# Binder variants against a Flavobacteriaceae arsenate reductase

The target is arsenate reductase from Flavobacteriaceae.

Target sequence: MIVIYHNPDSKNSNSCLEILETSKHDTQKIKYQDKPLDAIKLQKIINILKISPLEIIRTNEPLWKEKFEHLIKSGVEFTDQEYIEIMIEHQELIERPIVINGQKAVIGKQSKKIFEISS

Starting binder sequence: SVDLEKMPVKGKVKAKRPNKVKVTAEVEAPEGASLEVHRLTAIPVDDPSKKASDNQGGLKVKAGKTRRILAFFPKKDIDADEVDVVVEYRPLDN

In silico complex, binder last:
Amino acid sequence: MIVIYHNPDSKNSNSCLEILETSKHDTQKIKYQDKPLDAIKLQKIINILKISPLEIIRTNEPLWKEKFEHLIKSGVEFTDQEYIEIMIEHQELIERPIVINGQKAVIGKQSKKIFEISS
Amino acid sequence: SVDLEKMPVKGKVKAKRPNKVKVTAEVEAPEGASLEVHRLTAIPVDDPSKKASDNQGGLKVKAGKTRRILAFFPKKDIDADEVDVVVEYRPLDN
């Protein structure tokens, strides 16, 4: 079963949903407004993707620019766990889509490669 | 027009680091209204004049629920072991 964490405000997420809806794969669709990611699940996703938590953050979001860029420019440093806490508190900062099939995953623009993980 | 309201909330210094202070607060929405939280102000108990505010971006608390919210302050802005916390919020989503 393929699991997709999607954001209806994301072009990449919407494109991925269209591809999955035309496929024969059994798919679970999770909208963040209905089931926000928790820290345990987000950490598992980061581990599968083999990326840092900062790489998942949508740094173009107004909240990121207004609050967190300001803190970084003032000399504040965040740990990986703190980046996770920030994203859990502000779900809109988490890059989507995130598509998972067992131990394989794709995120963001790479979601166009969903057929590489669908088997 | 829509005005922001203020309320004191339960809050505490969760962690102090060399260059920042982490504050958490619990915001409880009444049964009849969701809240949009826009600003968190931390007020040091020992020196209220050194208060500082943090943008919360309209973070939503559903009616009848309690939500823990998070703020980070540069240590030059808040350097305290205990704070009182006030939030500014808007009831209703429009």

All structures and binding outcomes here are computed estimates, and none has been measured.

## Around the target's F78 and I86

Would you expect two binder swaps, R to S at position 68 and F to K at position 72, to loosen the starting design's hold on the target?

Prediction: Yes, it loosens greatly. Binder R68 only grazes target E89, but binder F72 rests against target F78, E82 and I86. The variant cannot be placed reliably, perhaps because a charged lysine suits this largely oily patch poorly. The start remains the working design.

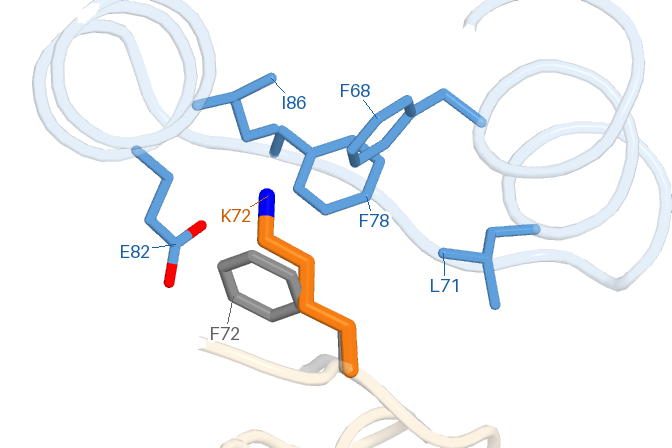
F to K at position 72, overlaid on the earlier pose near target F78, E82 and I86, with the old side chain gray, the new one orange and target residues blue. Throughout, dashed lines are the polar contacts of just the one model drawn; the text goes by what most predictions agree on, which may be fewer bonds.

Is the interaction likely to be reinforced by R to K at position 68 with F to L at position 72?

Prediction: No, it is likely undermined, and severely. Both swaps are conservative, yet the binding arrangement becomes uncertain. Leucine is hydrophobic but may lack the broad, flat surface that binder F72 offers target F78 and I86.

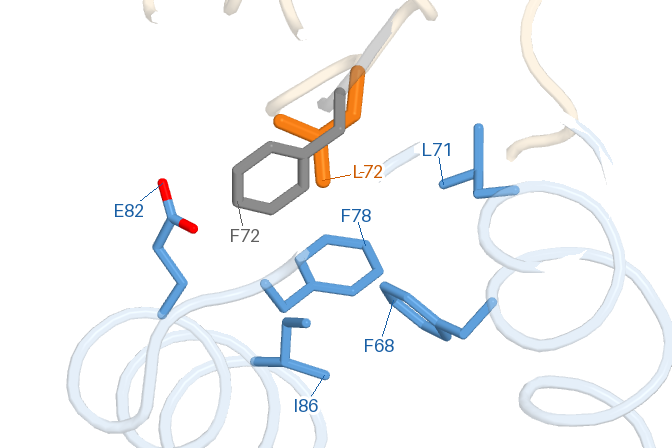
F to L at position 72, beside target F78, E82 and I86.

## Polar contacts and the neighboring strand

True or false: the variant with N to Q at position 19 and N to D at position 55 binds less tightly than the working design?

Prediction: True, it binds less tightly. Binder N19 hydrogen-bonds to the backbone of target G75, and binder N55 to target E66. No dependable pose emerges for the variant. Aspartate may be repelled by E66, though the longer glutamine could also be responsible.

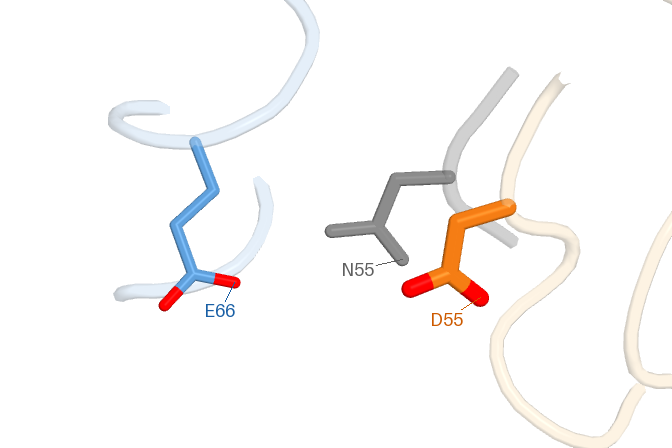
N to D at position 55, beside target E66.

Claim: the variant with L to R at position 70 and F to M at position 72 binds about as well as the working design. True or false?

Prediction: False; it binds far worse. Binder L70 leans on target E85 and forms a backbone hydrogen bond with target K67. Arginine could in principle pair with E85, but the variant has no clear placement. Changing two nearby hydrophobic side chains may remove too much close contact.

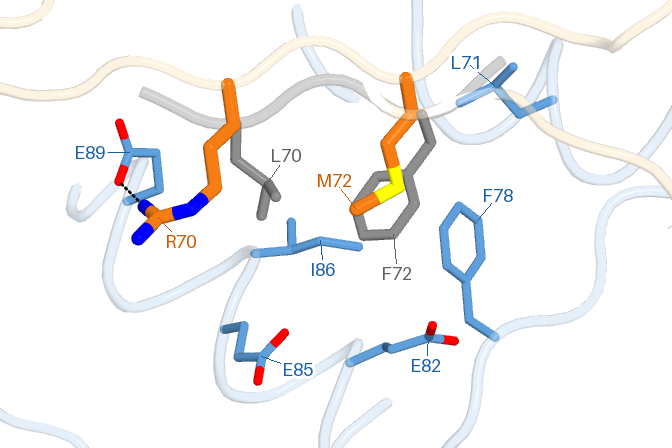
L to R at position 70 and F to M at position 72, near target F78, E85 and I86.

Does the variant with D to Q at position 54 and I to K at position 69 retain less affinity than the working design?

Prediction: Yes, much less. Binder D54 forms a salt bridge with target K67, while binder I69 just brushes target E89. The new complex is too uncertain to read, but neutral glutamine cannot keep that charge pair, a plausible cost.

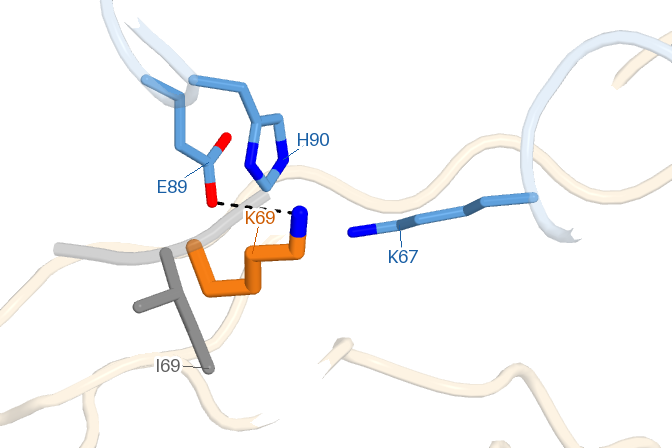
I to K at position 69, near target K67, E89 and H90.

## The target's G75 loop and the helix beyond it

Would you expect N to G at position 19 and F to A at position 72 to loosen the binder's hold?

Prediction: Yes, it loosens sharply. Glycine has no side chain to offer target G75, and alanine leaves most of the space against target F78 and I86 empty. Either loss could explain why the variant finds no convincing position.

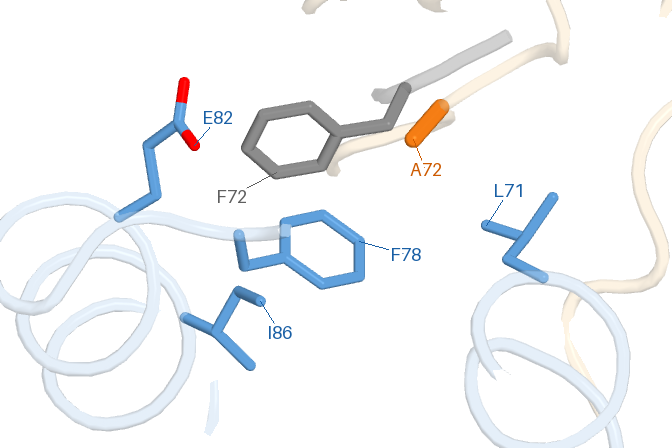
F to A at position 72, near target F78, E82 and I86.

Is the interaction likely to be reinforced by F to R at position 72 with P to G at position 74?

Prediction: No, it is likely badly undermined. Binder P74 sits in a loop against target L71 and V76. Glycine gives up that surface and adds flexibility, while arginine brings charge to the F78 patch. Both may matter, and the pose is unresolved.

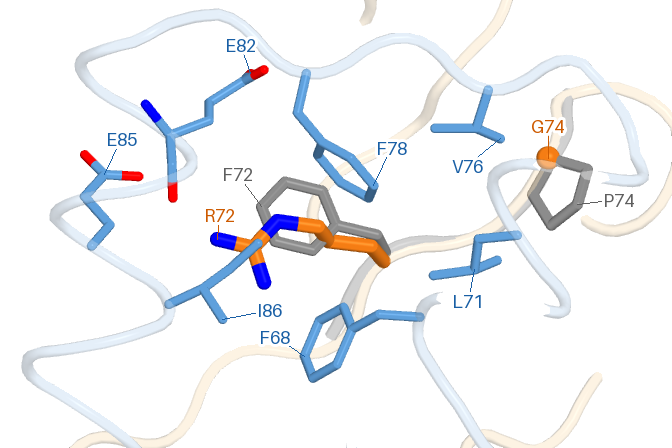
F to R at position 72 and P to G at position 74, overlaid on the earlier pose near target L71, V76 and F78.

True or false: the variant with L to I at position 59 and F to V at position 72 binds less tightly than the working design?

Prediction: True, and by a wide margin. Binder L59 lies against target E89 and H90, and isoleucine changes its shape without changing its size. Valine is much smaller than phenylalanine and seems the likelier problem, although no reliable complex is available to confirm it.

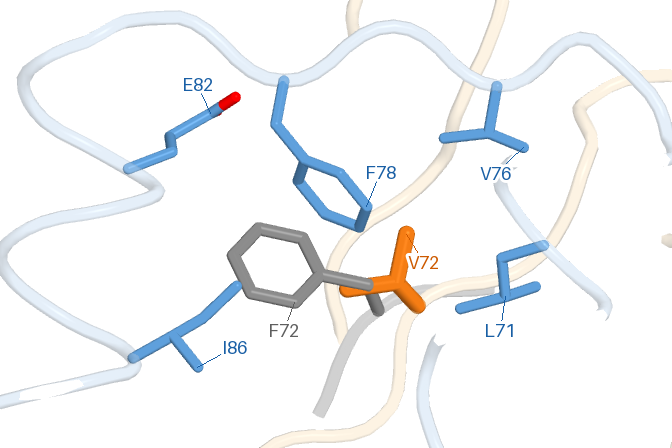
F to V at position 72, near target F78, E82 and I86.

Claim: the variant with R to L at position 17 and N to Y at position 19 binds about as well as the working design. True or false?

Prediction: False; it binds worse. Binder position 17 only skims target E82 with either residue. Binder Y19 trades the hydrogen bond to target G75 for glancing contact with G75, V76 and E77, apparently a poor exchange. Binder L59 also loses touch with target H90.

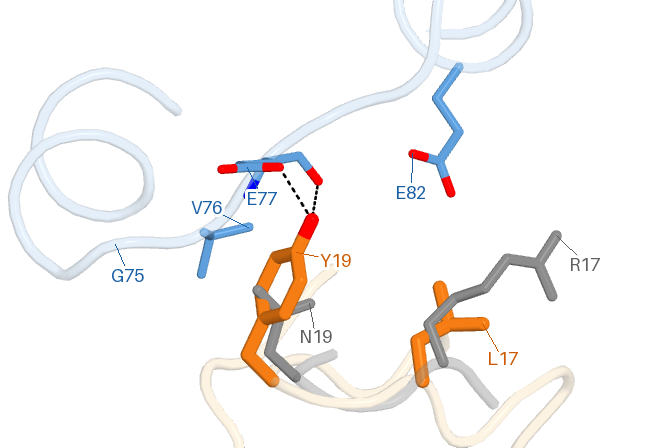
R to L at position 17 and N to Y at position 19, near target G75, V76, E77 and E82.

## Both flanks of the interface

Does the variant with L to Y at position 59 and P to W at position 74 retain less affinity than the working design?

Prediction: Yes, far less. The original residues already fit against target E89 and H90 on one side and L71 and V76 on the other. Large rings may crowd these spots, but the variant's placement is too doubtful to tell.

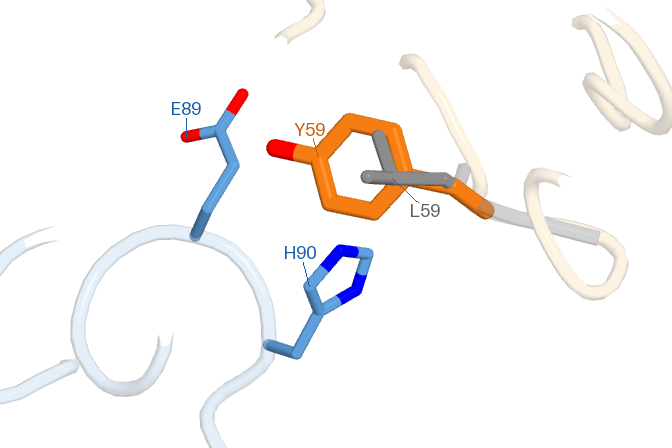
L to Y at position 59, overlaid on the earlier pose beside target E89 and H90.

Would you expect R to E at position 68 and F to S at position 72 to loosen the binder's hold?

Prediction: Yes, it loosens considerably. Glutamate reverses a charge at the fringe near target E89, and small, polar serine cannot cover target F78 and I86. No trustworthy pose results, as with the earlier replacements of binder F72.

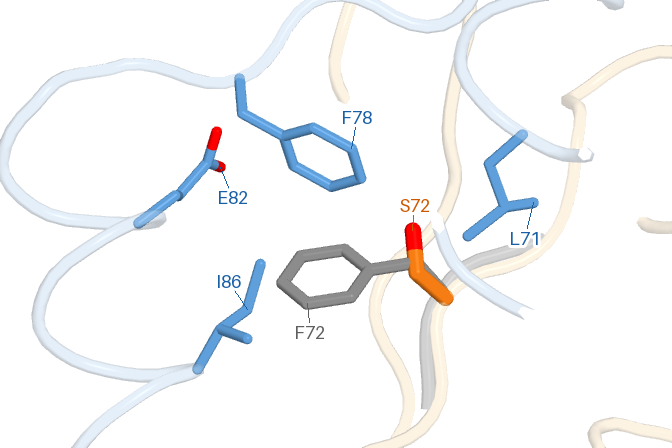
F to S at position 72, overlaid on the earlier pose near target F78, E82 and I86.

Is the interaction likely to be reinforced by N to I at position 19 with K to R at position 22?

Prediction: No, it is likely undermined. Binder R22 preserves the salt bridge to target E85. Binder I19 settles against target V76 but gives up the G75 hydrogen bond, and binder L70 loses contact with E85. The new hydrophobic contact seems not to repay these losses.

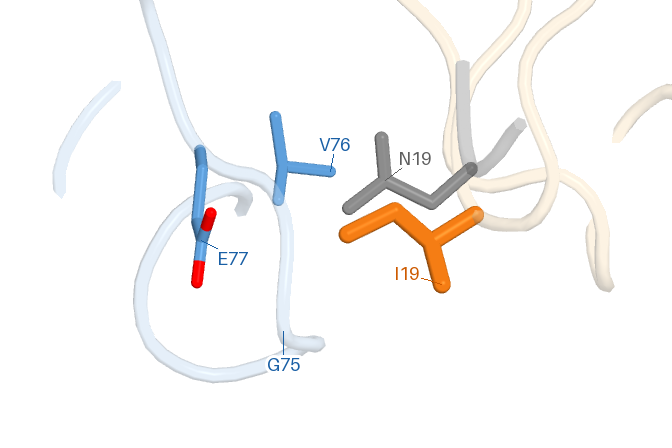
N to I at position 19, beside target G75, V76 and E77.

True or false: the variant with K to E at position 22 and F to L at position 72 binds less tightly than the working design?

Prediction: True, much less tightly. Glutamate puts a like charge where binder K22 pairs with target E85, and leucine again removes the ring beside target F78. The pose is uncertain, and either swap could be the cause.

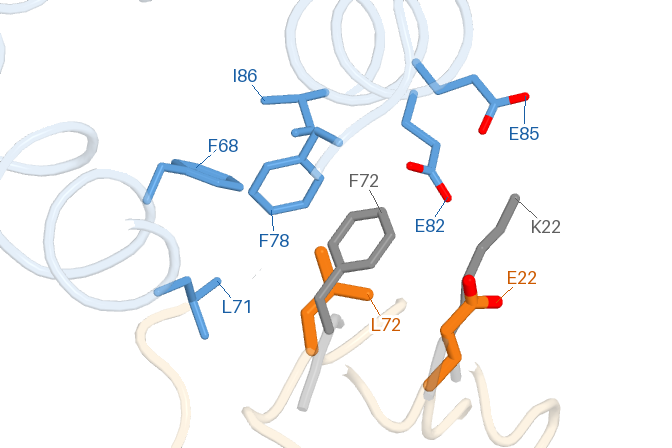
K to E at position 22 and F to L at position 72, near target F78, E85 and I86.

Claim: the variant with R to E at position 68 and P to R at position 74 binds about as well as the working design. True or false?

Prediction: False; it binds better and becomes the working design. Binder E68 stays marginal to target E89. Binder R74 keeps contact with target L71 but not V76, and binder L70 gains a backbone hydrogen bond to E89. That bond may help, as may a long positive side chain near this acidic surface, but neither swap is tested alone.

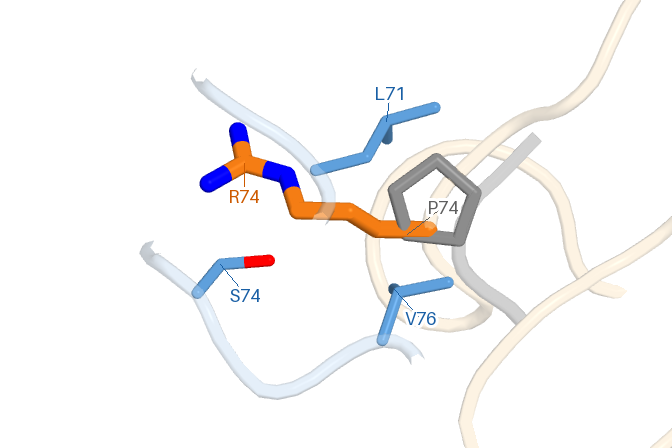
P to R at position 74, near target L71, S74 and V76.

## Around the target's E82 and E89

Does the variant with I to Y at position 69 and F to M at position 73 retain less affinity than the working design?

Prediction: Yes, it retains less, and both swaps are dropped. Binder positions 69 and 73 make only faint contact with target E89 and L71, respectively, before and after. Binder N19 even gains contact with target V76, so the contacts do not explain the decline.

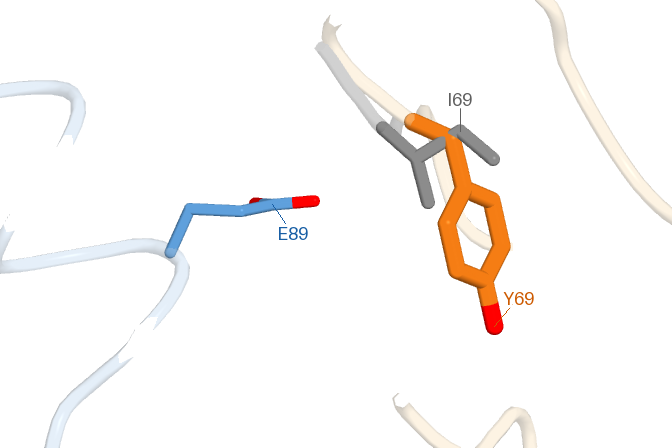
I to Y at position 69, beside target E89.

Would you expect K to L at position 20 and I to S at position 69 to loosen the binder's hold?

Prediction: No, it tightens, and both swaps join the working design. Binder L20 keeps lysine's contact with target V76 and F78 but surrenders its hydrogen bond to the E77 backbone and its salt bridge to E82. Binder R17 takes over both links. Binder S69 now hydrogen-bonds to target E89, and binder Q56 to target K67. These gains appear to outweigh the lost contacts of binder L70 with target E85 and binder F72 with target E82.

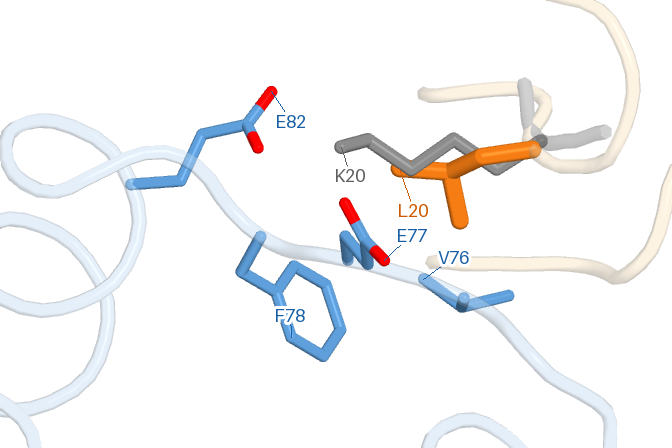
K to L at position 20, near target V76, E77, F78 and E82.

Is the interaction likely to be reinforced by K to E at position 14 with L to S at position 59?

Prediction: Yes, it is likely reinforced, and both swaps are kept. Binder position 14 has no lasting contact either way. Binder S59 stays against target E89 and adds a hydrogen bond, which leucine's side chain cannot supply. Binder K22 also meets target E82, and binder L70 returns to target E85. Serine is the more apparent contributor, though it is not tested separately.

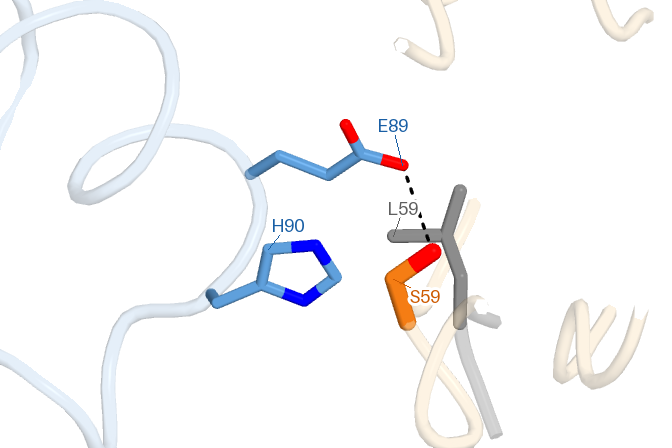
L to S at position 59, beside target E89 and H90.

## The periphery

True or false: the variant with V to A at position 2 and P to L at position 91 binds less tightly than the working design?

Prediction: False; binding is roughly equal. Neither binder position makes sustained contact with the target before or after, which probably explains the indifference. The working design is unchanged.

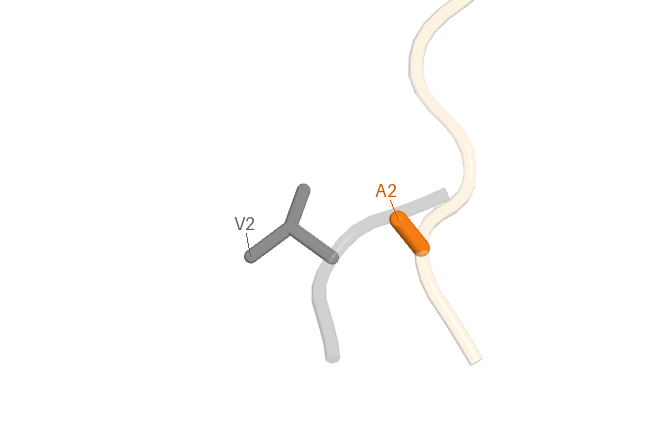
V to A at position 2, with no target residue close enough to draw.

Claim: the variant with E to R at position 68 and P to L at position 91 binds about as well as the working design. True or false?

Prediction: True, about equally, and neither swap is kept. Binder R68 forms a salt bridge with target E85, while binder L91 stays clear of the target. An exposed charge pair may gain little over contact with water. This also suggests that R74 mattered more than E68 when they arrived together.

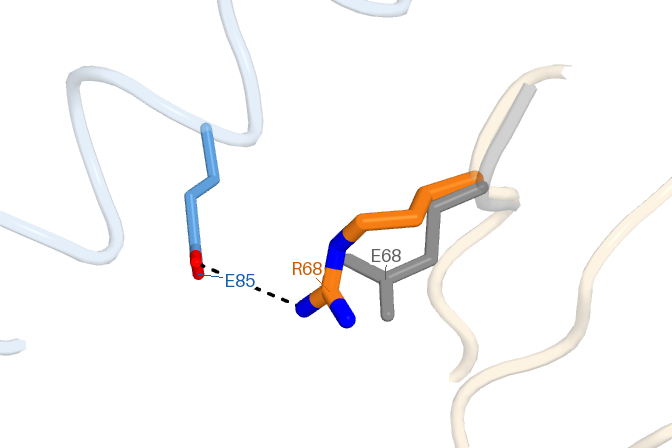
E to R at position 68, beside target E85.

## What this target wants

The best design carries E14, L20, S59, E68, S69 and R74. It is predicted to bind far better than the start, with a confidently modelled interface.

Final binder sequence: SVDLEKMPVKGKVEAKRPNLVKVTAEVEAPEGASLEVHRLTAIPVDDPSKKASDNQGGSKVKAGKTRESLAFFRKKDIDADEVDVVVEYRPLDN

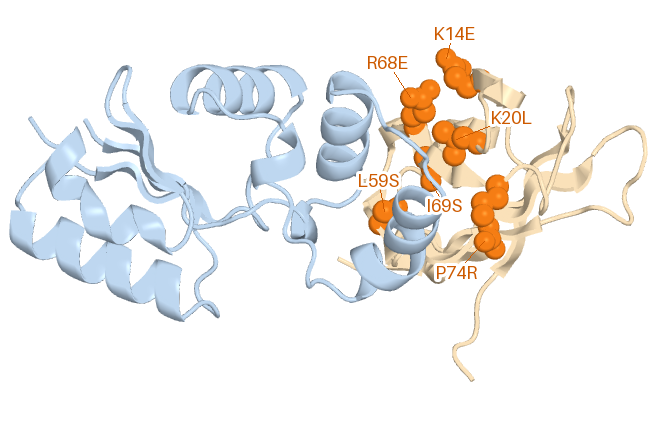
The final complex, with the target pale blue, the binder pale orange and the side chains that differ from the start as orange spheres.

The predictions favor a hydrophobic center, with binder F72 against target F68, F78 and I86. Every variant replacing that phenylalanine fares far worse, though each also carries a second swap. Alongside it, binder L20 covers target L71 and V76, binder R74 rests on L71, and binder L70 lies against target E85 while its backbone bonds to target K67 and E89.

Around that center, the predictions favor complementary polar groups. Positive binder R17 and K22 pair with target E82, and K22 also with E85. Binder D54 pairs with target K67, and binder N55 hydrogen-bonds to target E66. Target E89 appears to suit small hydrogen-bond donors at binder positions 59 and 69, supported by binder Q56.

The paired swaps argue against losing the ring at binder position 72, placing acids at 22 or 55, neutralizing 54, or putting bulky rings at 59, 69 or 74. Variants replacing binder N19 also fare worse, although it has no clear contact in the final model. The swaps tried at positions 2, 68 and 91 appear to matter little to predicted binding.